The target is bacterial cytosine deaminase: MSGTLSDQHLLAEALEEARKGVASGGMPFGAVLVIGDRIVSRGHNRQIQDGDFLAHAEMTCLGAFLKSHPGPLKGDVVLAATEAPCPMCAGAAIVAGVSRIVIGETHHYSGAHDWLQTQEVELAVYQDPACIDLVTEFRRDHADRWNRFSAG

The starting nanobody, numbered sequentially along its chain, is: EVQLVESGGGVVQPGRSLRLSCAASGFSISDYDMHWVRQAPGKGLEWIGNIGRDGGTNYNPSLKSLVTISRDDSTNTLYLQMNSLRAEDTAIYYCARLDFIIIRRGRLLGVSGYWGKGTLVTVSS

Here is the predicted structure of the unmutated complex.
Amino acid sequence: MSGTLSDQHLLAEALEEARKGVASGGMPFGAVLVIGDRIVSRGHNRQIQDGDFLAHAEMTCLGAFLKSHPGPLKGDVVLAATEAPCPMCAGAAIVAGVSRIVIGETHHYSGAHDWLQTQEVELAVYQDPACIDLVTEFRRDHADRWNRFSAG
Amino acid sequence: EVQLVESGGGVVQPGRSLRLSCAASGFSISDYDMHWVRQAPGKGLEWIGNIGRDGGTNYNPSLKSLVTISRDDSTNTLYLQMNSLRAEDTAIYYCARLDFIIIRRGRLLGVSGYWGKGTLVTVSS
Repeated sequence: MSGTLSDQHLLAEALEEARKGVASGGMPFGAVLVIGDRIVSRGHNRQIQDGDFLAHAEMTCLGAFLKSHPGPLKGDVVLAATEAPCPMCAGAAIVAGVSRIVIGETHHYSGAHDWLQTQEVELAVYQDPACIDLVTEFRRDHADRWNRFSAG
Repeated sequence: EVQLVESGGGVVQPGRSLRLSCAASGFSISDYDMHWVRQAPGKGLEWIGNIGRDGGTNYNPSLKSLVTISRDDSTNTLYLQMNSLRAEDTAIYYCARLDFIIIRRGRLLGVSGYWGKGTLVTVSS
């Protein structure tokens, strides 16, 4: 179990990352990594900003931490993401040792949910209105970017 | 008011199929993820699967080959088709519109939302 931080708090922090990504001209996805009761890493989608098609929010967040903390991580390791993780990000989370994934919304994309159910990981799936609204607004205003860069 | 009413339960012989229905009112089922959950006697809640707004389905991997979730938007009705029923499928079956769900390997660890009263399925020879 992660520490005293609520899932709602973690999603708010991941959402803040998503908003930074949009503000810098990127996709509306954010993530945070929690070990114990502390956020130890955060990231947002960098596909556009870095010219790296694989730079999903979860990959950026996990990668930043694992560079100085070679995995697999142990114990209560939580990854919170504003959008359901795709198969790539889901696999990375499992390989990294993530034990719990907090998902802000599946309204726009359901991700690798079925595969994750075959793994030793806990899924906390929400329909967080702020996470949903960010993507809804982005899809309306930037449909071309959504269609090109979304995992779905 | 949001209401969910399950029907179609009963006593059925092993090996048979059964379709459960869930009539929804007070909201449109096409606007929400809709879930099926069951509880066998003496067991915890088990997530069966869901159908999302786009019609996409997700299933508990242990049940995936045995169940199919569908919906009829024109009648606002959710369905659960169960095939090759076994004694261990004896349970109360619920439909639900959930605000959140916490699951691990199909076991429900936490939920919040609107539930039906459930319909009992008994698989008995």

All structures and outcomes here come from computational prediction, and none has been measured in an experiment.

The first round replaces I with Y at position 101 and I with H at position 103, both in the binder's CDR3. I101 pairs backbones with target V125, while I103 does so with L123 and rests on Q117. The variant is expected to be a far weaker binder. It cannot be placed reliably on the target, so contacts offer no explanation, and the starting design remains the baseline.

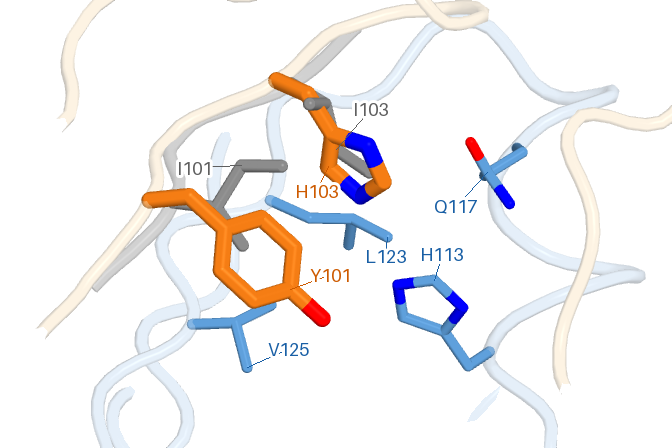
I to Y at position 101 and I to H at position 103, with old side chains gray, new ones orange, and target H113, Q117, L123 and V125 blue. Throughout, dashed lines are the polar contacts of just the one model drawn; the text follows the consensus of the predictions, so the two can differ.

Round 2 changes D to P at position 33 in CDR1, where the aspartate hydrogen-bonds to target Q127. Predicted binding is about the same, and the baseline stands. Proline only grazes Q127, suggesting that the bond contributes little.

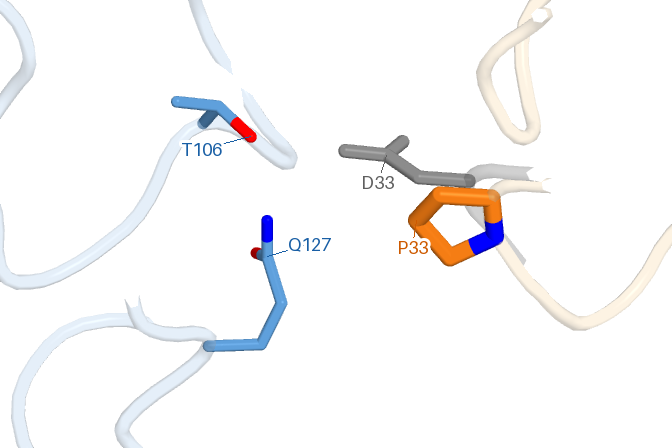
D to P at position 33, beside target T106 and Q127.

Round 3 changes R to H at position 105 in CDR3. The arginine forms a salt bridge with target E120 and hydrogen bonds with Q117 and T118. A comparable binder is expected, so arginine stays. Histidine hydrogen-bonds to Q117 and E120, which may be an adequate substitute.

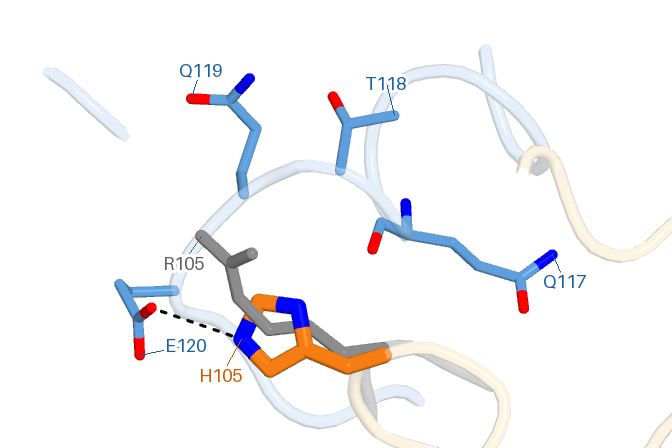
R to H at position 105, with target Q117, T118 and E120.

In round 4, I becomes M at position 102, a CDR3 residue lying against target E122 and A124. This is expected to be a stronger binder and becomes the baseline. Methionine keeps both partners, while binder F100 gains packing with target A124, and binder I103 with target L123. The flexible, unbranched side chain may let its neighbours settle closer.

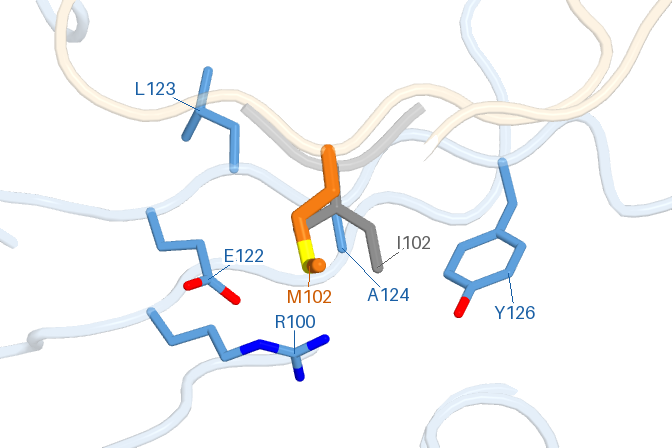
I to M at position 102, near target E122, L123 and A124.

Round 5 combines D to P at position 33 with R to P at position 53 in CDR2. In the baseline, D33 hydrogen-bonds to target T106 and Q127, and R53 to H107. The prediction is a stronger binder, and both prolines are carried forward. Both pack against target H107, and P33 also against T106 and Q127. Binder D31 and Y32 now reach H107 too, so the loops may fit around it better. P33 alone was neutral earlier, but P53 is not tested separately.

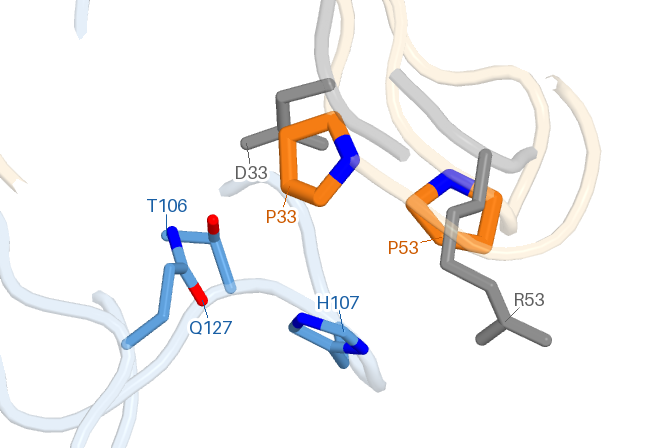
D to P at position 33 and R to P at position 53, with target T106, H107 and Q127.

Round 6 changes N to H at position 58 in CDR2, where asparagine hydrogen-bonds to the target backbone at S110, H113 and D114. A much weaker binder is expected, and N58 is retained. Histidine touches the same residues and bonds to D114, but the backbone bonds disappear, as do bonds from binder D54 and G56 to target S110. The larger ring probably displaces the loop.

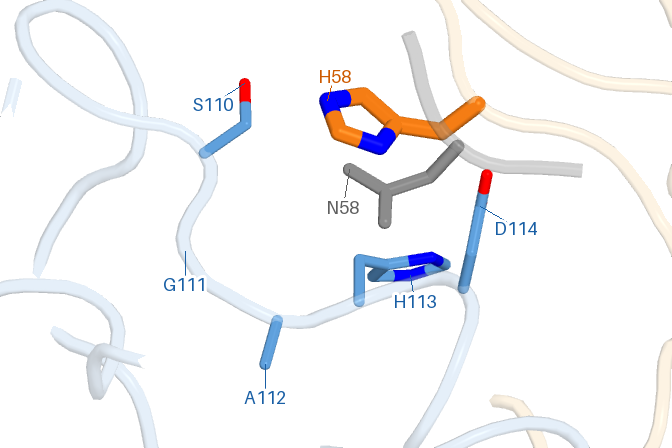
N to H at position 58, with target S110, H113 and D114.

Round 7 makes two replacements: G to N at position 56, whose backbone bonds to target S110, and M to E at position 102, which touches target E122. The pair is expected to give a weaker binder and is dropped. N56 scarcely reaches S110. E102 forms a salt bridge with target R100 but sits near the similarly charged E122. Repulsion, the lost bond or both could be responsible.

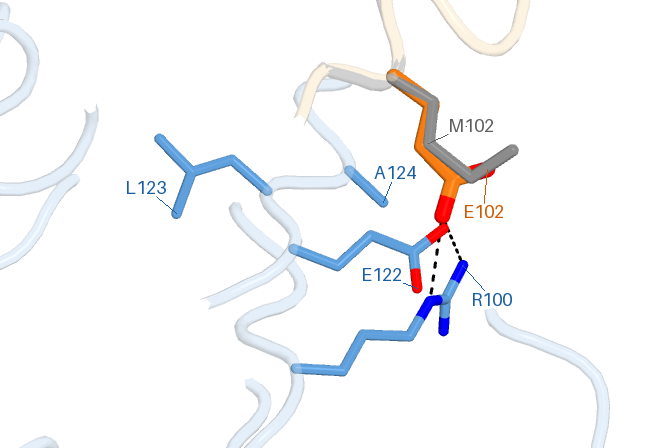
M to E at position 102, near target R100, E122 and A124.

In round 8, F becomes W at position 100, where the CDR3 phenyl ring lies on target A124 and Y126. Predicted binding is far weaker, so the baseline keeps F100. Tryptophan holds Y126 but loses A124, and binder P33 and D54 also lose contacts. Its bulk may shift the whole nanobody.

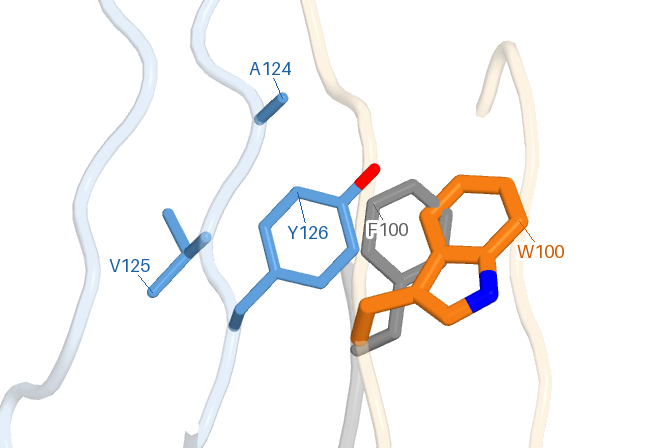
F to W at position 100, with target A124, V125 and Y126.

Round 9 changes L to G at position 109, removing a CDR3 side chain that leans on target E122. The variant is expected to bind about equally well and is not adopted. Glycine makes no lasting target contact, which suggests the leucine is peripheral.

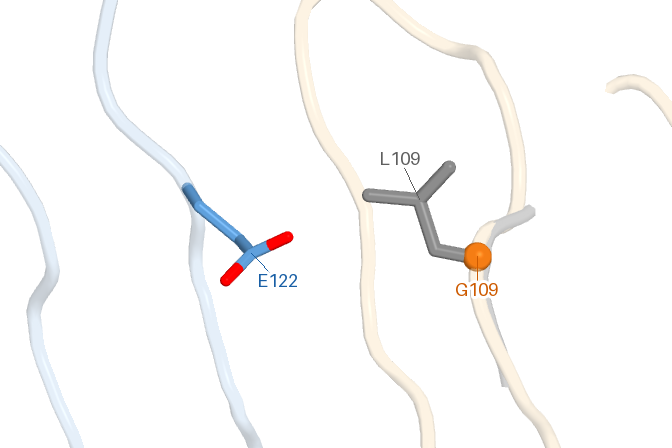
L to G at position 109, beside target E122.

Round 10 pairs D to L at position 54 in CDR2 with I to F at position 103. D54 touches target Y109 and hydrogen-bonds to S110, while I103 packs against Q117 and L123. The expected result is a weaker binder, and neither replacement is kept. F103 preserves those contacts and adds target H113, whereas L54 touches only H108. Losing the S110 bonds is a plausible cause, though the two effects cannot be separated.

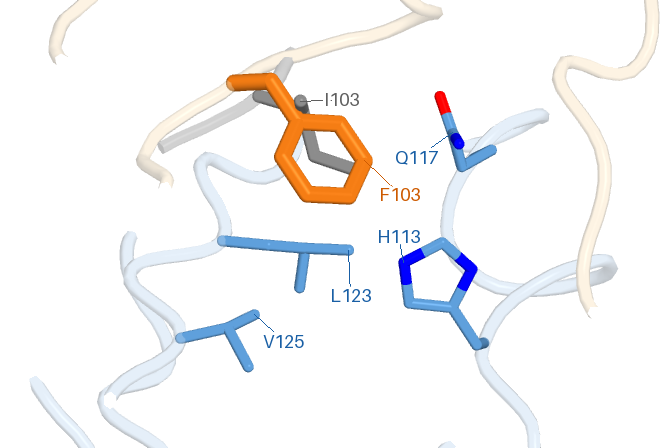
I to F at position 103, with target H113, Q117 and L123.

Round 11 changes D to S at position 31 in CDR1, whose backbone hydrogen-bonds to target H107. Expected binding is essentially unchanged, and D31 stays. Serine makes the same bond, which needs no particular side chain.

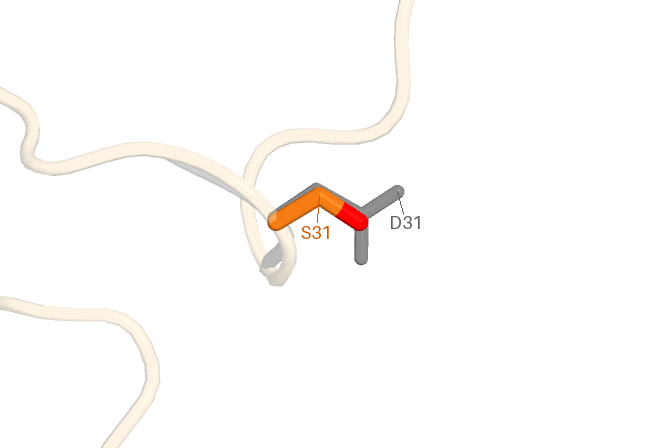
D to S at position 31, with no target residue near enough to draw.

In round 12, R becomes G at position 105, deleting the side chain that forms a salt bridge with target E120. Binding is predicted to be similar, leaving the baseline in place. Glycine retains the backbone bond to target Q117. As with histidine, the salt bridge appears dispensable.

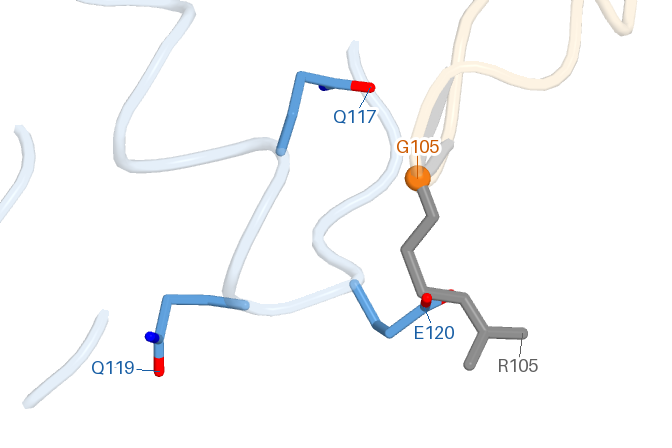
R to G at position 105, with target Q117, Q119 and E120.

Round 13 changes D to N at position 54, neutralising the residue that contacts target Y109 and S110. This is expected to be a far weaker binder and is set aside. Asparagine merely brushes target H108, and binder G56 also loses its bond to S110. Since the shapes are so alike, the carboxylate probably matters as a hydrogen-bond acceptor.

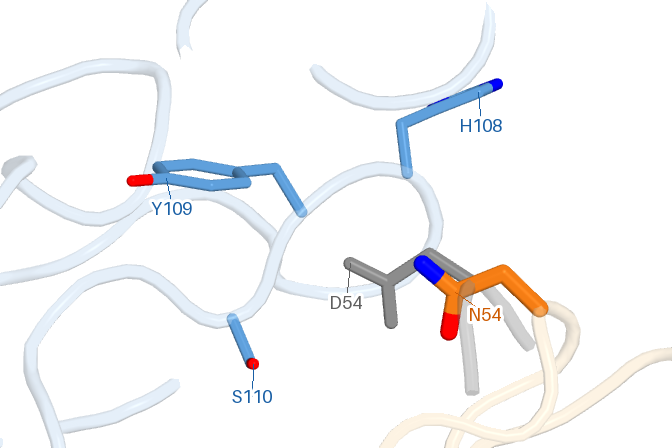
D to N at position 54, with target H108, Y109 and S110.

Round 14 combines P to N at position 33 with F to Y at position 100. P33 rests against target T106, H107 and Q127, and F100 against A124 and Y126. A much weaker binder is predicted, so the baseline holds. Y100 keeps both partners, but N33 hardly touches its three, and binder D31 and Y32 lose target H107. This points toward CDR1, without excluding a cost from tyrosine's hydroxyl.

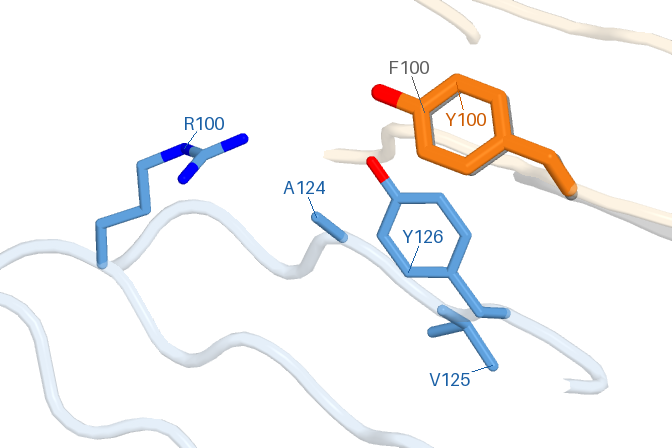
F to Y at position 100, near target R100, A124 and Y126.

Round 15 changes D to H at position 99 and I to T at position 103. These CDR3 residues pair backbones with target Q127 and L123, respectively. Expected binding falls sharply, and both replacements are discarded. No dependable binding arrangement emerges, leaving the cause unresolved.

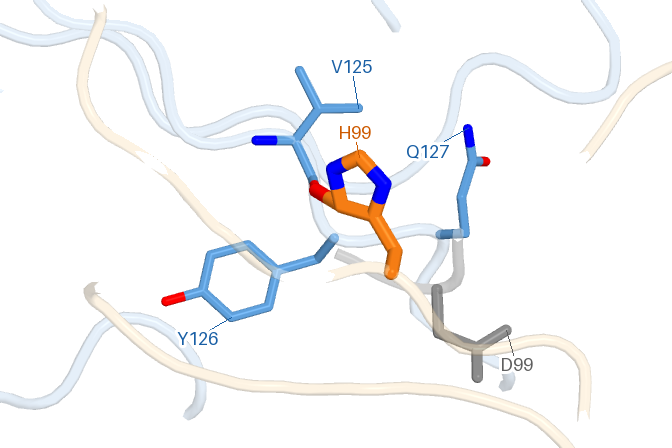
D to H at position 99, with target V125, Y126 and Q127.

Round 16 changes I to Y at position 101 alone, where isoleucine packs and pairs backbones with target V125. The variant is expected to be a stronger binder and becomes the baseline. Tyrosine keeps those contacts and adds packing and a hydrogen bond to target H113, apparently outweighing contacts lost at binder P33 and D54. This casts suspicion on H103 in round 1, although the baseline differed.

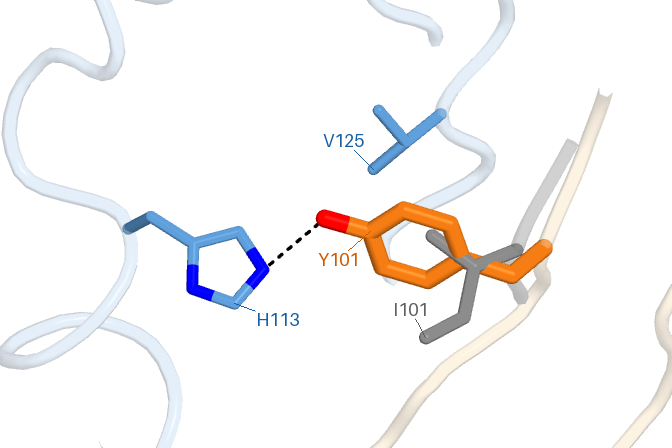
I to Y at position 101, with target H113 and V125.

The best design carries P33, P53, Y101 and M102, and is expected to be a far stronger binder than the start: EVQLVESGGGVVQPGRSLRLSCAASGFSISDYPMHWVRQAPGKGLEWIGNIGPDGGTNYNPSLKSLVTISRDDSTNTLYLQMNSLRAEDTAIYYCARLDFYMIRRGRLLGVSGYWGKGTLVTVSS

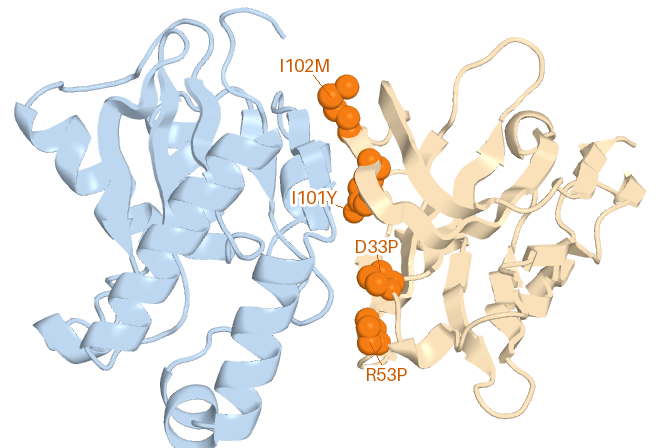
The final complex, with the target pale blue, the binder pale orange and the changed side chains as orange spheres.

For this target, the predictions favor a CDR3 whose backbone at positions 99, 101 and 103 pairs with target Q127, V125 and L123. They favor phenylalanine at 100, tyrosine at 101 to reach target H113, and methionine at 102, whose benefit may be indirect. Isoleucine is the safest choice at 103, although every alternative comes with a second replacement. In the other loops, they favor prolines at 33 and 53 together against target H107, with aspartate at 54 and asparagine at 58 near target S110 and D114.

Binder positions 31, 105 and 109 tolerate smaller side chains. The predictions argue against extra bulk at 58 or 100 and against removing the carboxylate at 54. Less certainly, they disfavor an acidic residue at 102 or a polar one at 103.